# Substitutions in a minibinder against Salmonella superoxide dismutase

The starting design is a 92-residue minibinder that lays its second and third helices across loops and strands of superoxide dismutase [Cu-Zn] 2 from Salmonella typhimurium. All structures and binding effects here are computed, not measured.

Target sequence: ASEKVEMNLVTAQGVGQSIGTVVIDETEGGLKFTPHLKALPPGEHGFHIHANGSCQPAIKDGKAVAAEAAGGHLDPQNTGKHEGPEGQGHLGDLPVLVVNNDGIASEPVTAPRLKSLDEVKDKALMIHVGGDNMSDQPKPLGGGGMRYACGVIK

Starting binder sequence: NLKLEAKKDLKRIKELYKEAKALLKAIKKYRKGVDPDLLERYDSQADLILKAGRKLVKPTKENAEKRSFIVIILEHIVDMLKAASDDSYDDQ

Computed backbone of the complex, before any changes:
């Protein structure tokens, strides 16, 4: 089974232009995420499934915040912890997205704790500005920071 | 015209880079509470993207497409830095 997710830049004003797609395949080793993305800053980026299937901004503390409607990282067991794709925390925590010096992401990653597309249907796929050290220390949620791009998984 | 497009895009890349660096400098100086590691990451990303853009001088369709990606990246970085300069917002 396979699902293609359109990824769009996100701002406090709304959902912006597409930067490409991520294809999600069910594999024996877990869900495999194959990016076909451009226009991303070089380096490793936090890459997560978020709880709500919307990339719209929402008001937080009186201010419009990019992709806030997506909510937090997918966490159906209410672990409350950010421990990476092989840990015991958020189920939605994926391996980092790698972007080359030309701003292209094409290297697939596999999330071994996600077994079926049903687990991510109607959720949001998120790319963060920062990286991900797979821990809530020294910074919460791996240090991903602001939300750069988002796509709804249908 | 690919030559005119290249000249326009390379100029735009340089202008956006300058704007990003100016915003980073202002945030570092005047905005308490913005994550310094995130600012350093933006700084490094801007430098890498400028370096990549400088290599795209030849007026080919392939380079024109790559320059357009670089413009998009820098425009979005500038937008995010403007949002960060308005408050000490941390969104994850």
């Amino acid at each position: 089974a396979s699902e293609k997710v359109e990824m769009n830049l996100v701002t406090a004003q709304g959902v912006g232009q597409s930067i490409g797609t991520v294809v999600i395949d069910e594999t024996e080793g877990g869900l495999k995420f194959t990016p076909h993305l451009k226009a991303l800053p070089p380096g490793e980026h936090g890459f997560h499934i978020h709880a709500n299937g919307s990339c719209q901004p929402a008001i937080k503390d009186g201010k419009a915040v990019a992709a806030e409607a997506a909510g937090g990282h997918l966490d159906p067991q209410n672990t409350g912890k950010h421990e990476g794709p092989e840990g015991q925390g958020h189920l939605g925590d994926l391996p980092v997205l790698v972007v080359n010096n030309d701003g292209i992401a094409s290297e697939p990653v596999t999330a071994p704790r996600l077994k079926s597309l049903d687990e991510v249907k109607d959720k949001a796929l998120m790319i963060h500005v920062g990286g991900d050290n797979m821990s809530d220390q020294p910074k919460p949620l791996g240090g991903g920071g602001m939300r750069y791009a988002c796509g709804v998984i249908k | 015209n690919l030559k005119l497009e290249a000249k326009k895009d390379l100029k735009r890349i340089k202008e956006l880079y300058k704007e990003a660096k100016a915003l980073l400098k202002a945030i570092k100086k005047y905005r308490k509470g913005v994550d310094p590691d995130l600012l350093e990451r933006y700084d490094s990303q801007a430098d890498l993207i400028l370096k990549a853009g400088r290599k795209l001088v030849k007026p080919t369709k392939e380079n024109a497409e790559k320059r357009s990606f670089i413009v998009i990246i820098l425009e979005h970085i500038v937008d995010m830095l403007k949002a960060a300069s308005d408050d000490s917002y941390d969104d994850q």

Binder helix 2 runs past target P41, P42, V129 and K139, while helix 3 covers target L9, K38 to P41, M146 and Y148.

## I73F+H76Y+D91I

Binder I73 rests on target A39, L40 and P41, H76 hydrogen-bonds to the backbone of target V10 and Y148, and D91 lies near target E68. Relative to the starting design, this variant is predicted to be a far poorer binder. F73 meets target P41 and Y148, Y76 bonds to target V10 and R147, and I91 touches target M146. The pose shifts and binder R41 loses its backbone bonds, possibly because the larger rings fit badly.

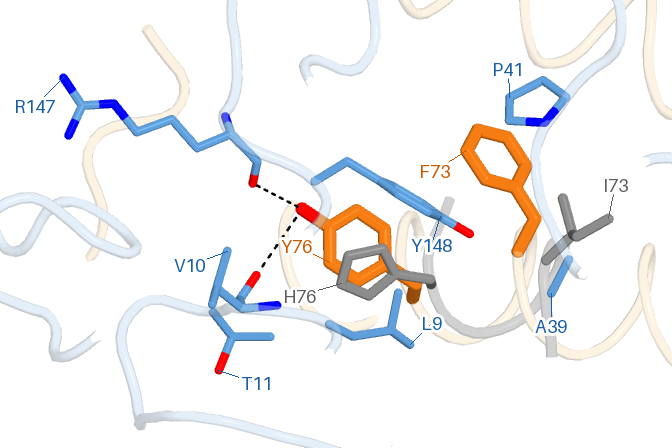
H76Y and I73F near target V10, P41 and Y148, with old side chains gray, new ones orange and target residues blue. Here and below, any dashes link polar atoms that lie close in one sampled model; the description keeps to bonds found in a majority of the models.

## D91F

Binder D91, in the tail, sits near the like-charged target E68. With D91F, predicted binding is essentially unaffected. F91 contacts target M146, but the pose shifts and a salt bridge to target K139 breaks, perhaps cancelling any gain.

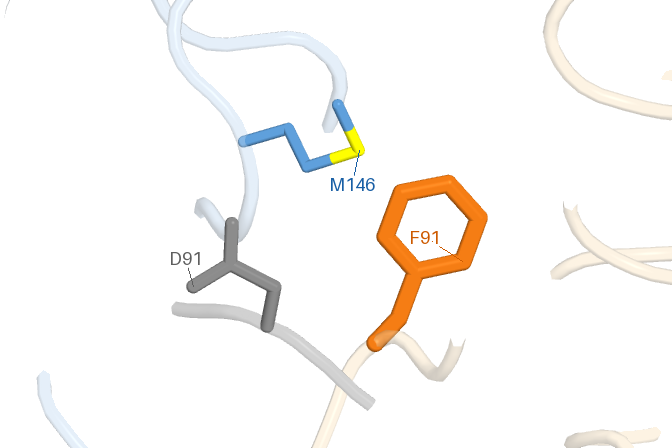
D91F beside target M146, with the old binder laid onto the new pose.

## D90Q

Binder D90, also in the tail, has no lasting target contact. Carrying D90Q, the binder is expected to bind about as before. Q90 only grazes target G145 and M146, probably too lightly to matter.

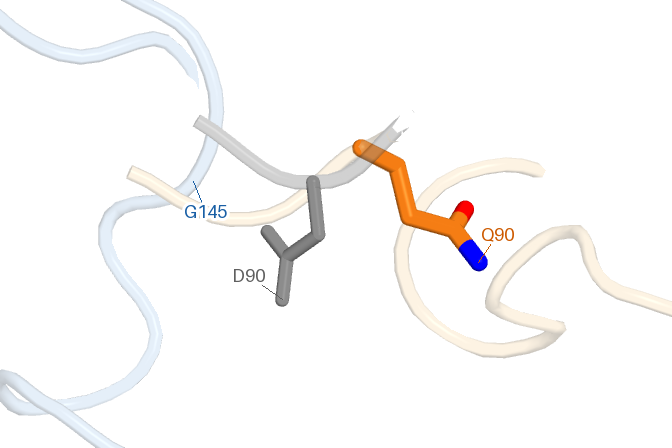
D90Q beside target G145.

## S85E+Q92N

Binder S85 has no stable contact, whereas Q92 touches target L141 and G145 and hydrogen-bonds to target P140 and R147. Relative to the starting design, the pair gives a roughly equivalent predicted binder. Neither new residue engages the target, suggesting that those terminal contacts are dispensable.

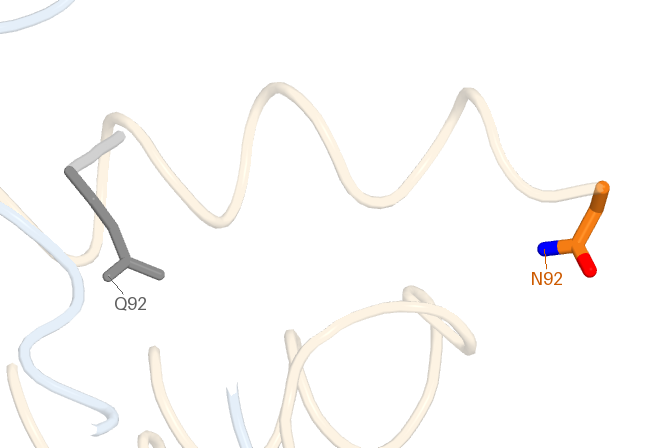
Q92N, with the old binder laid onto the new pose and no target residue close enough to draw.

## R41L+I73W

Binder R41 hydrogen-bonds to the backbone of target E44 and V129, and I73 covers target A39 to P41. With R41L+I73W, predicted binding suffers greatly. No reliable pose emerges, so new contacts cannot be described. Tryptophan may be too bulky here, although neither substitution is tested alone.

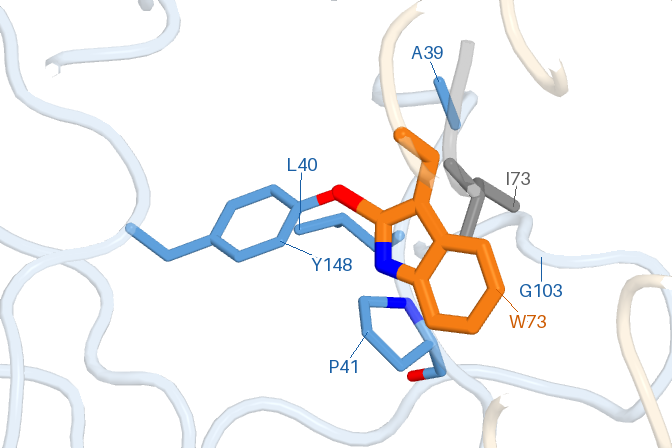
I73W with target A39, L40, P41 and Y148.

## Y42Q

Binder Y42, in helix 2, leans on target V129. Carrying Y42Q, the binder is predicted to bind more readily and becomes the best design so far. Q42 only brushes target V129, and binder H76 loses its bond to target Y148, so the contacts do not explain the gain.

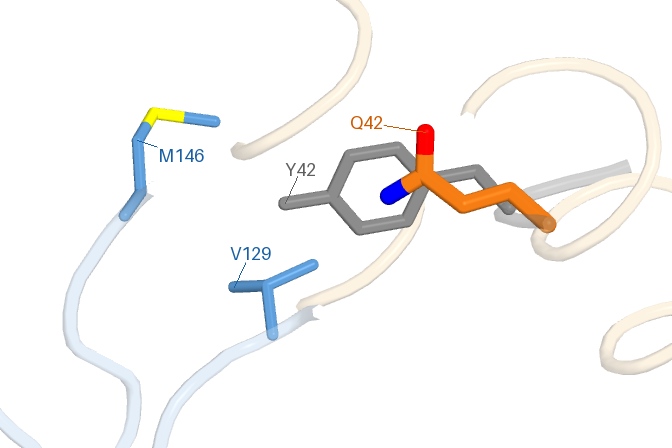
Y42Q near target V129 and M146.

## R41F

Binder R41 still bonds to the backbone of target E44 and V129 and touches target G130. Relative to the best design so far, R41F yields an about equivalent binder in the model. The pose shifts, F41 lies on target G130, and binder Q45 bonds to target V129 instead of P42, which may offset the lost arginine bonds.

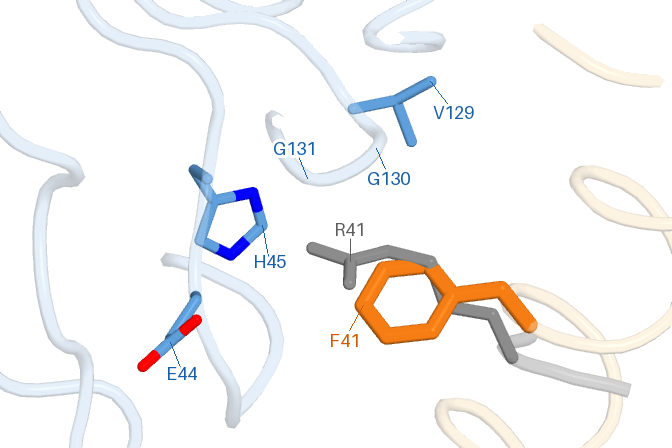
R41F near target E44, V129 and G130.

## R41F+I49M

Binder R41 holds the same backbone groups, while I49, further along helix 2, touches target P42. With both replaced, computed binding is little changed. In a shifted pose, F41 contacts target V129 and G130, and M49 stays on target P42, apparently an even hydrophobic exchange.

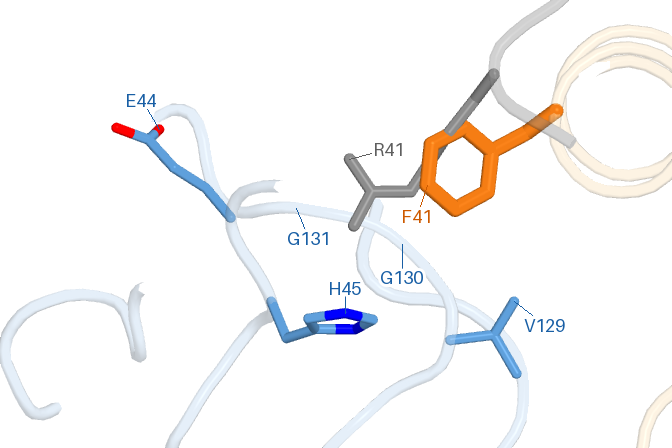
R41F with target H45, V129 and G130.

## R41F+Q92N

Binder R41 bonds to target E44 and V129, while Q92 now has no persistent contact. Carrying this pair, the binder is predicted to bind slightly more readily, and both substitutions are kept. F41 lies against target G43 and G130, where glycines leave room for a ring, and binder H76 regains its bond to target Y148. R41F alone is neutral and N92 stays unengaged, so the cause is uncertain.

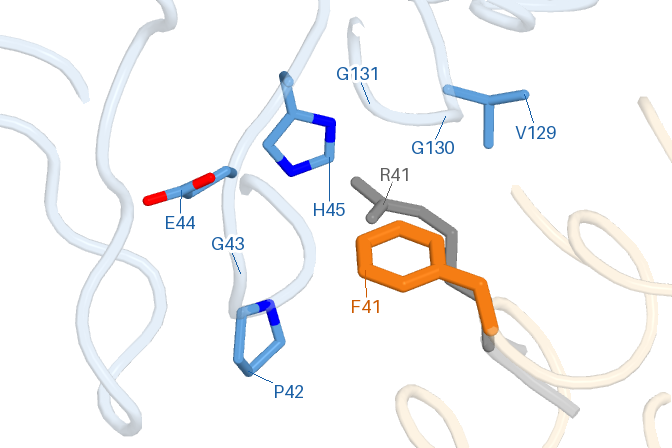
R41F among target G43, V129 and G130.

## F41V+I72Y

Binder F41 covers target G43 and G130, and I72, in helix 3, touches target Q17 and A39. Relative to the best design so far, the pair makes a much poorer predicted binder. V41 scarcely reaches target G130, while Y72 moves onto target L9 and Y148, and binder H76 loses contact with target L9. Lost packing, crowding or both may be responsible.

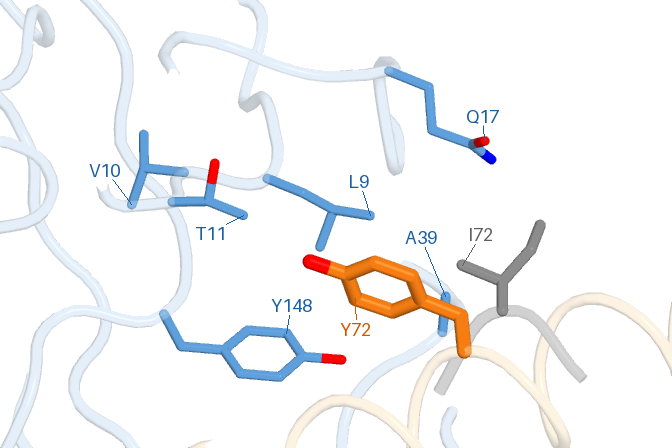
I72Y near target L9, Q17, A39 and Y148.

## F69N+A83D+D91M

Binder F69, in helix 3, rests on target K38, while binder A83 and D91 lack stable contacts. With these substitutions, predicted binding improves, and all three are carried forward. In a shifted pose, N69 hydrogen-bonds to the backbone of target A39 and D102, and D83 to that of target A12. Binder K66 gains a salt bridge to target D102, and binder M91 remains free. Polar anchors at both ends of helix 3 plausibly help, though no substitution is isolated.

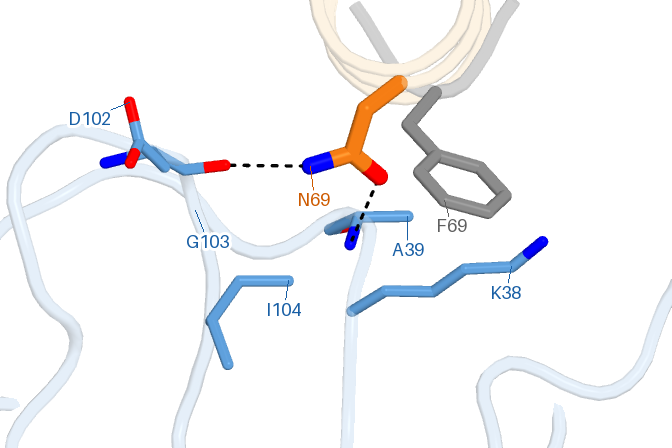
F69N near target K38, A39 and D102.

## A84V+D90A

Binder A84 grazes target M146, and binder D90 has no regular partner. Carrying A84V+D90A, the binder is expected to bind much as before. V84 settles against target M146 and A90 stays free, but binder N69 loses its backbone bonds, perhaps balancing the added packing.

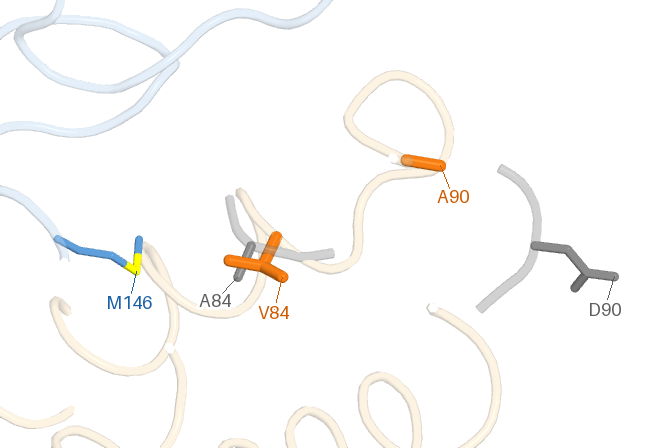
A84V and D90A with target M146.

## L38M+H76M+D79T

Binder L38 contacts target G145 and M146, H76 bonds to the backbone of target V10 and Y148, and D79 brushes target T11. Relative to the best design so far, this variant is a poorer predicted binder. M38 hardly reaches target M146, T79 meets target T11, and M76 lies against target L9, T11 and Y148. Methionine cannot reproduce histidine's hydrogen bonds, a likely cost, though helix 2 also loses packing.

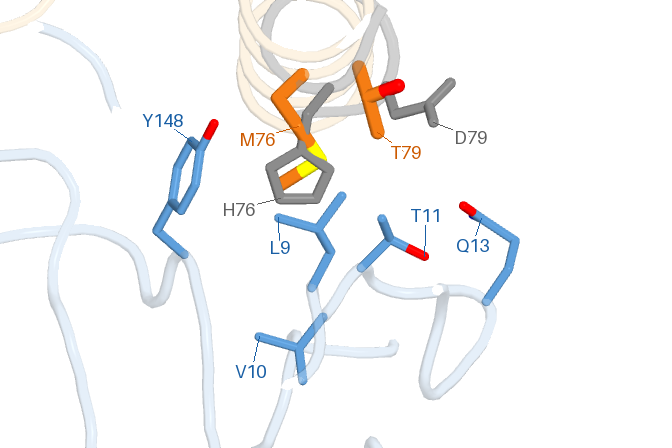
H76M and D79T near target L9, V10, T11 and Y148.

## Q45S

Binder Q45, in helix 2, touches target P41 and hydrogen-bonds to the backbone of target V129. With Q45S, modelled binding suffers. S45 only skims target P41 and lacks the bond, suggesting that serine is too short.

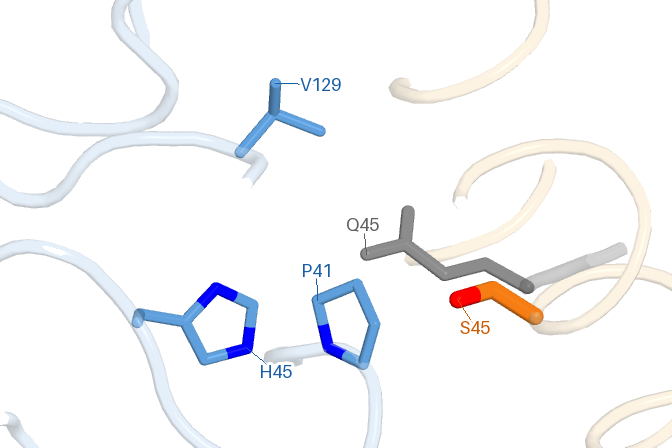
Q45S near target P41, H45 and V129.

## I49Q+D90A

Binder I49 now lightly touches target P41 and P42, while binder D90 is unengaged. Carrying I49Q+D90A, the binder is predicted to bind about as before. Q49 grazes target P42 and A90 finds no partner, consistent with both positions being peripheral.

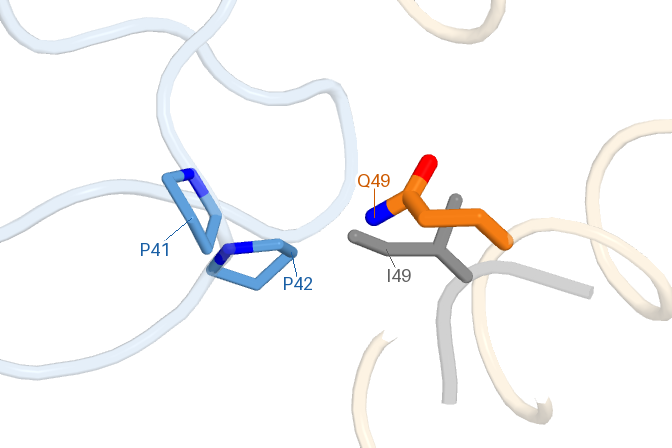
I49Q beside target P41 and P42.

## S85E+D87G

Binder S85, ending helix 3, and D87, in the following loop, make no lasting contacts. Relative to the best design so far, the pair gives a comparable predicted binder. E85 stays free and G87 just reaches target K63, probably contributing little.

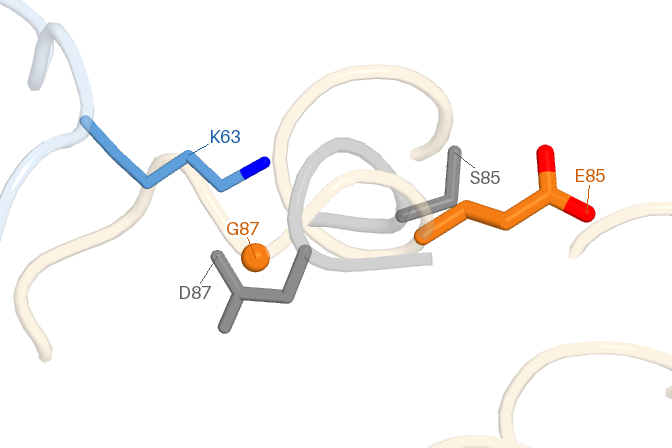
D87G and S85E with target K63.

## Final design: R41F+Y42Q+F69N+A83D+D91M+Q92N

The best design overall carries these six substitutions and is predicted to bind far better than the start, with a confidently modelled interface.

Final binder sequence: NLKLEAKKDLKRIKELYKEAKALLKAIKKYRKGVDPDLLEFQDSQADLILKAGRKLVKPTKENAEKRSNIVIILEHIVDMLKDASDDSYDMN

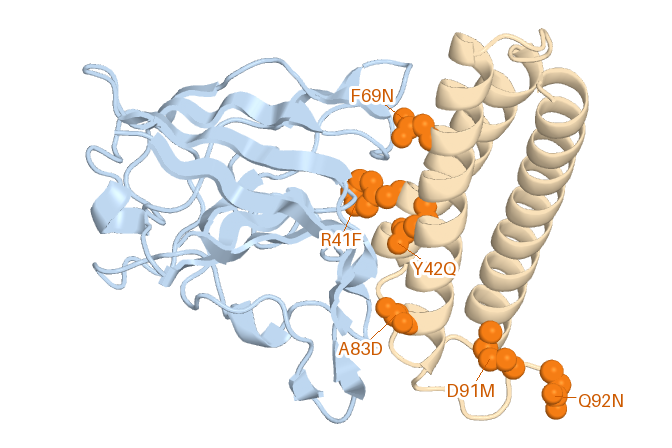
The final complex, with the target pale blue, the binder pale orange and side chains that differ from the start as orange spheres.

The predictions favor a compact hydrophobic center on binder helix 3, with I72 on target A39, I73 on target A39 to P41, and M80 on target V129, M146 and Y148. They also favor polar side chains that reach the target backbone: histidine at binder position 76 and, judged only in combination, asparagine at 69 and aspartate at 83.

On helix 2, the predictions prefer glutamine to tyrosine at 42 and to serine at 45, while 41 accepts arginine or phenylalanine. Salt bridges flank the modelled site, from binder D35 and D37 to target K139 and from binder K66 to target D102. Binder position 49 and the tail appear tolerant.

The predictions argue against shortening binder Q45. They also disfavor variants with large aromatics at binder positions 72, 73 or 76, methionine at 76, or aliphatic residues at 41, although each of those is seen only alongside other substitutions.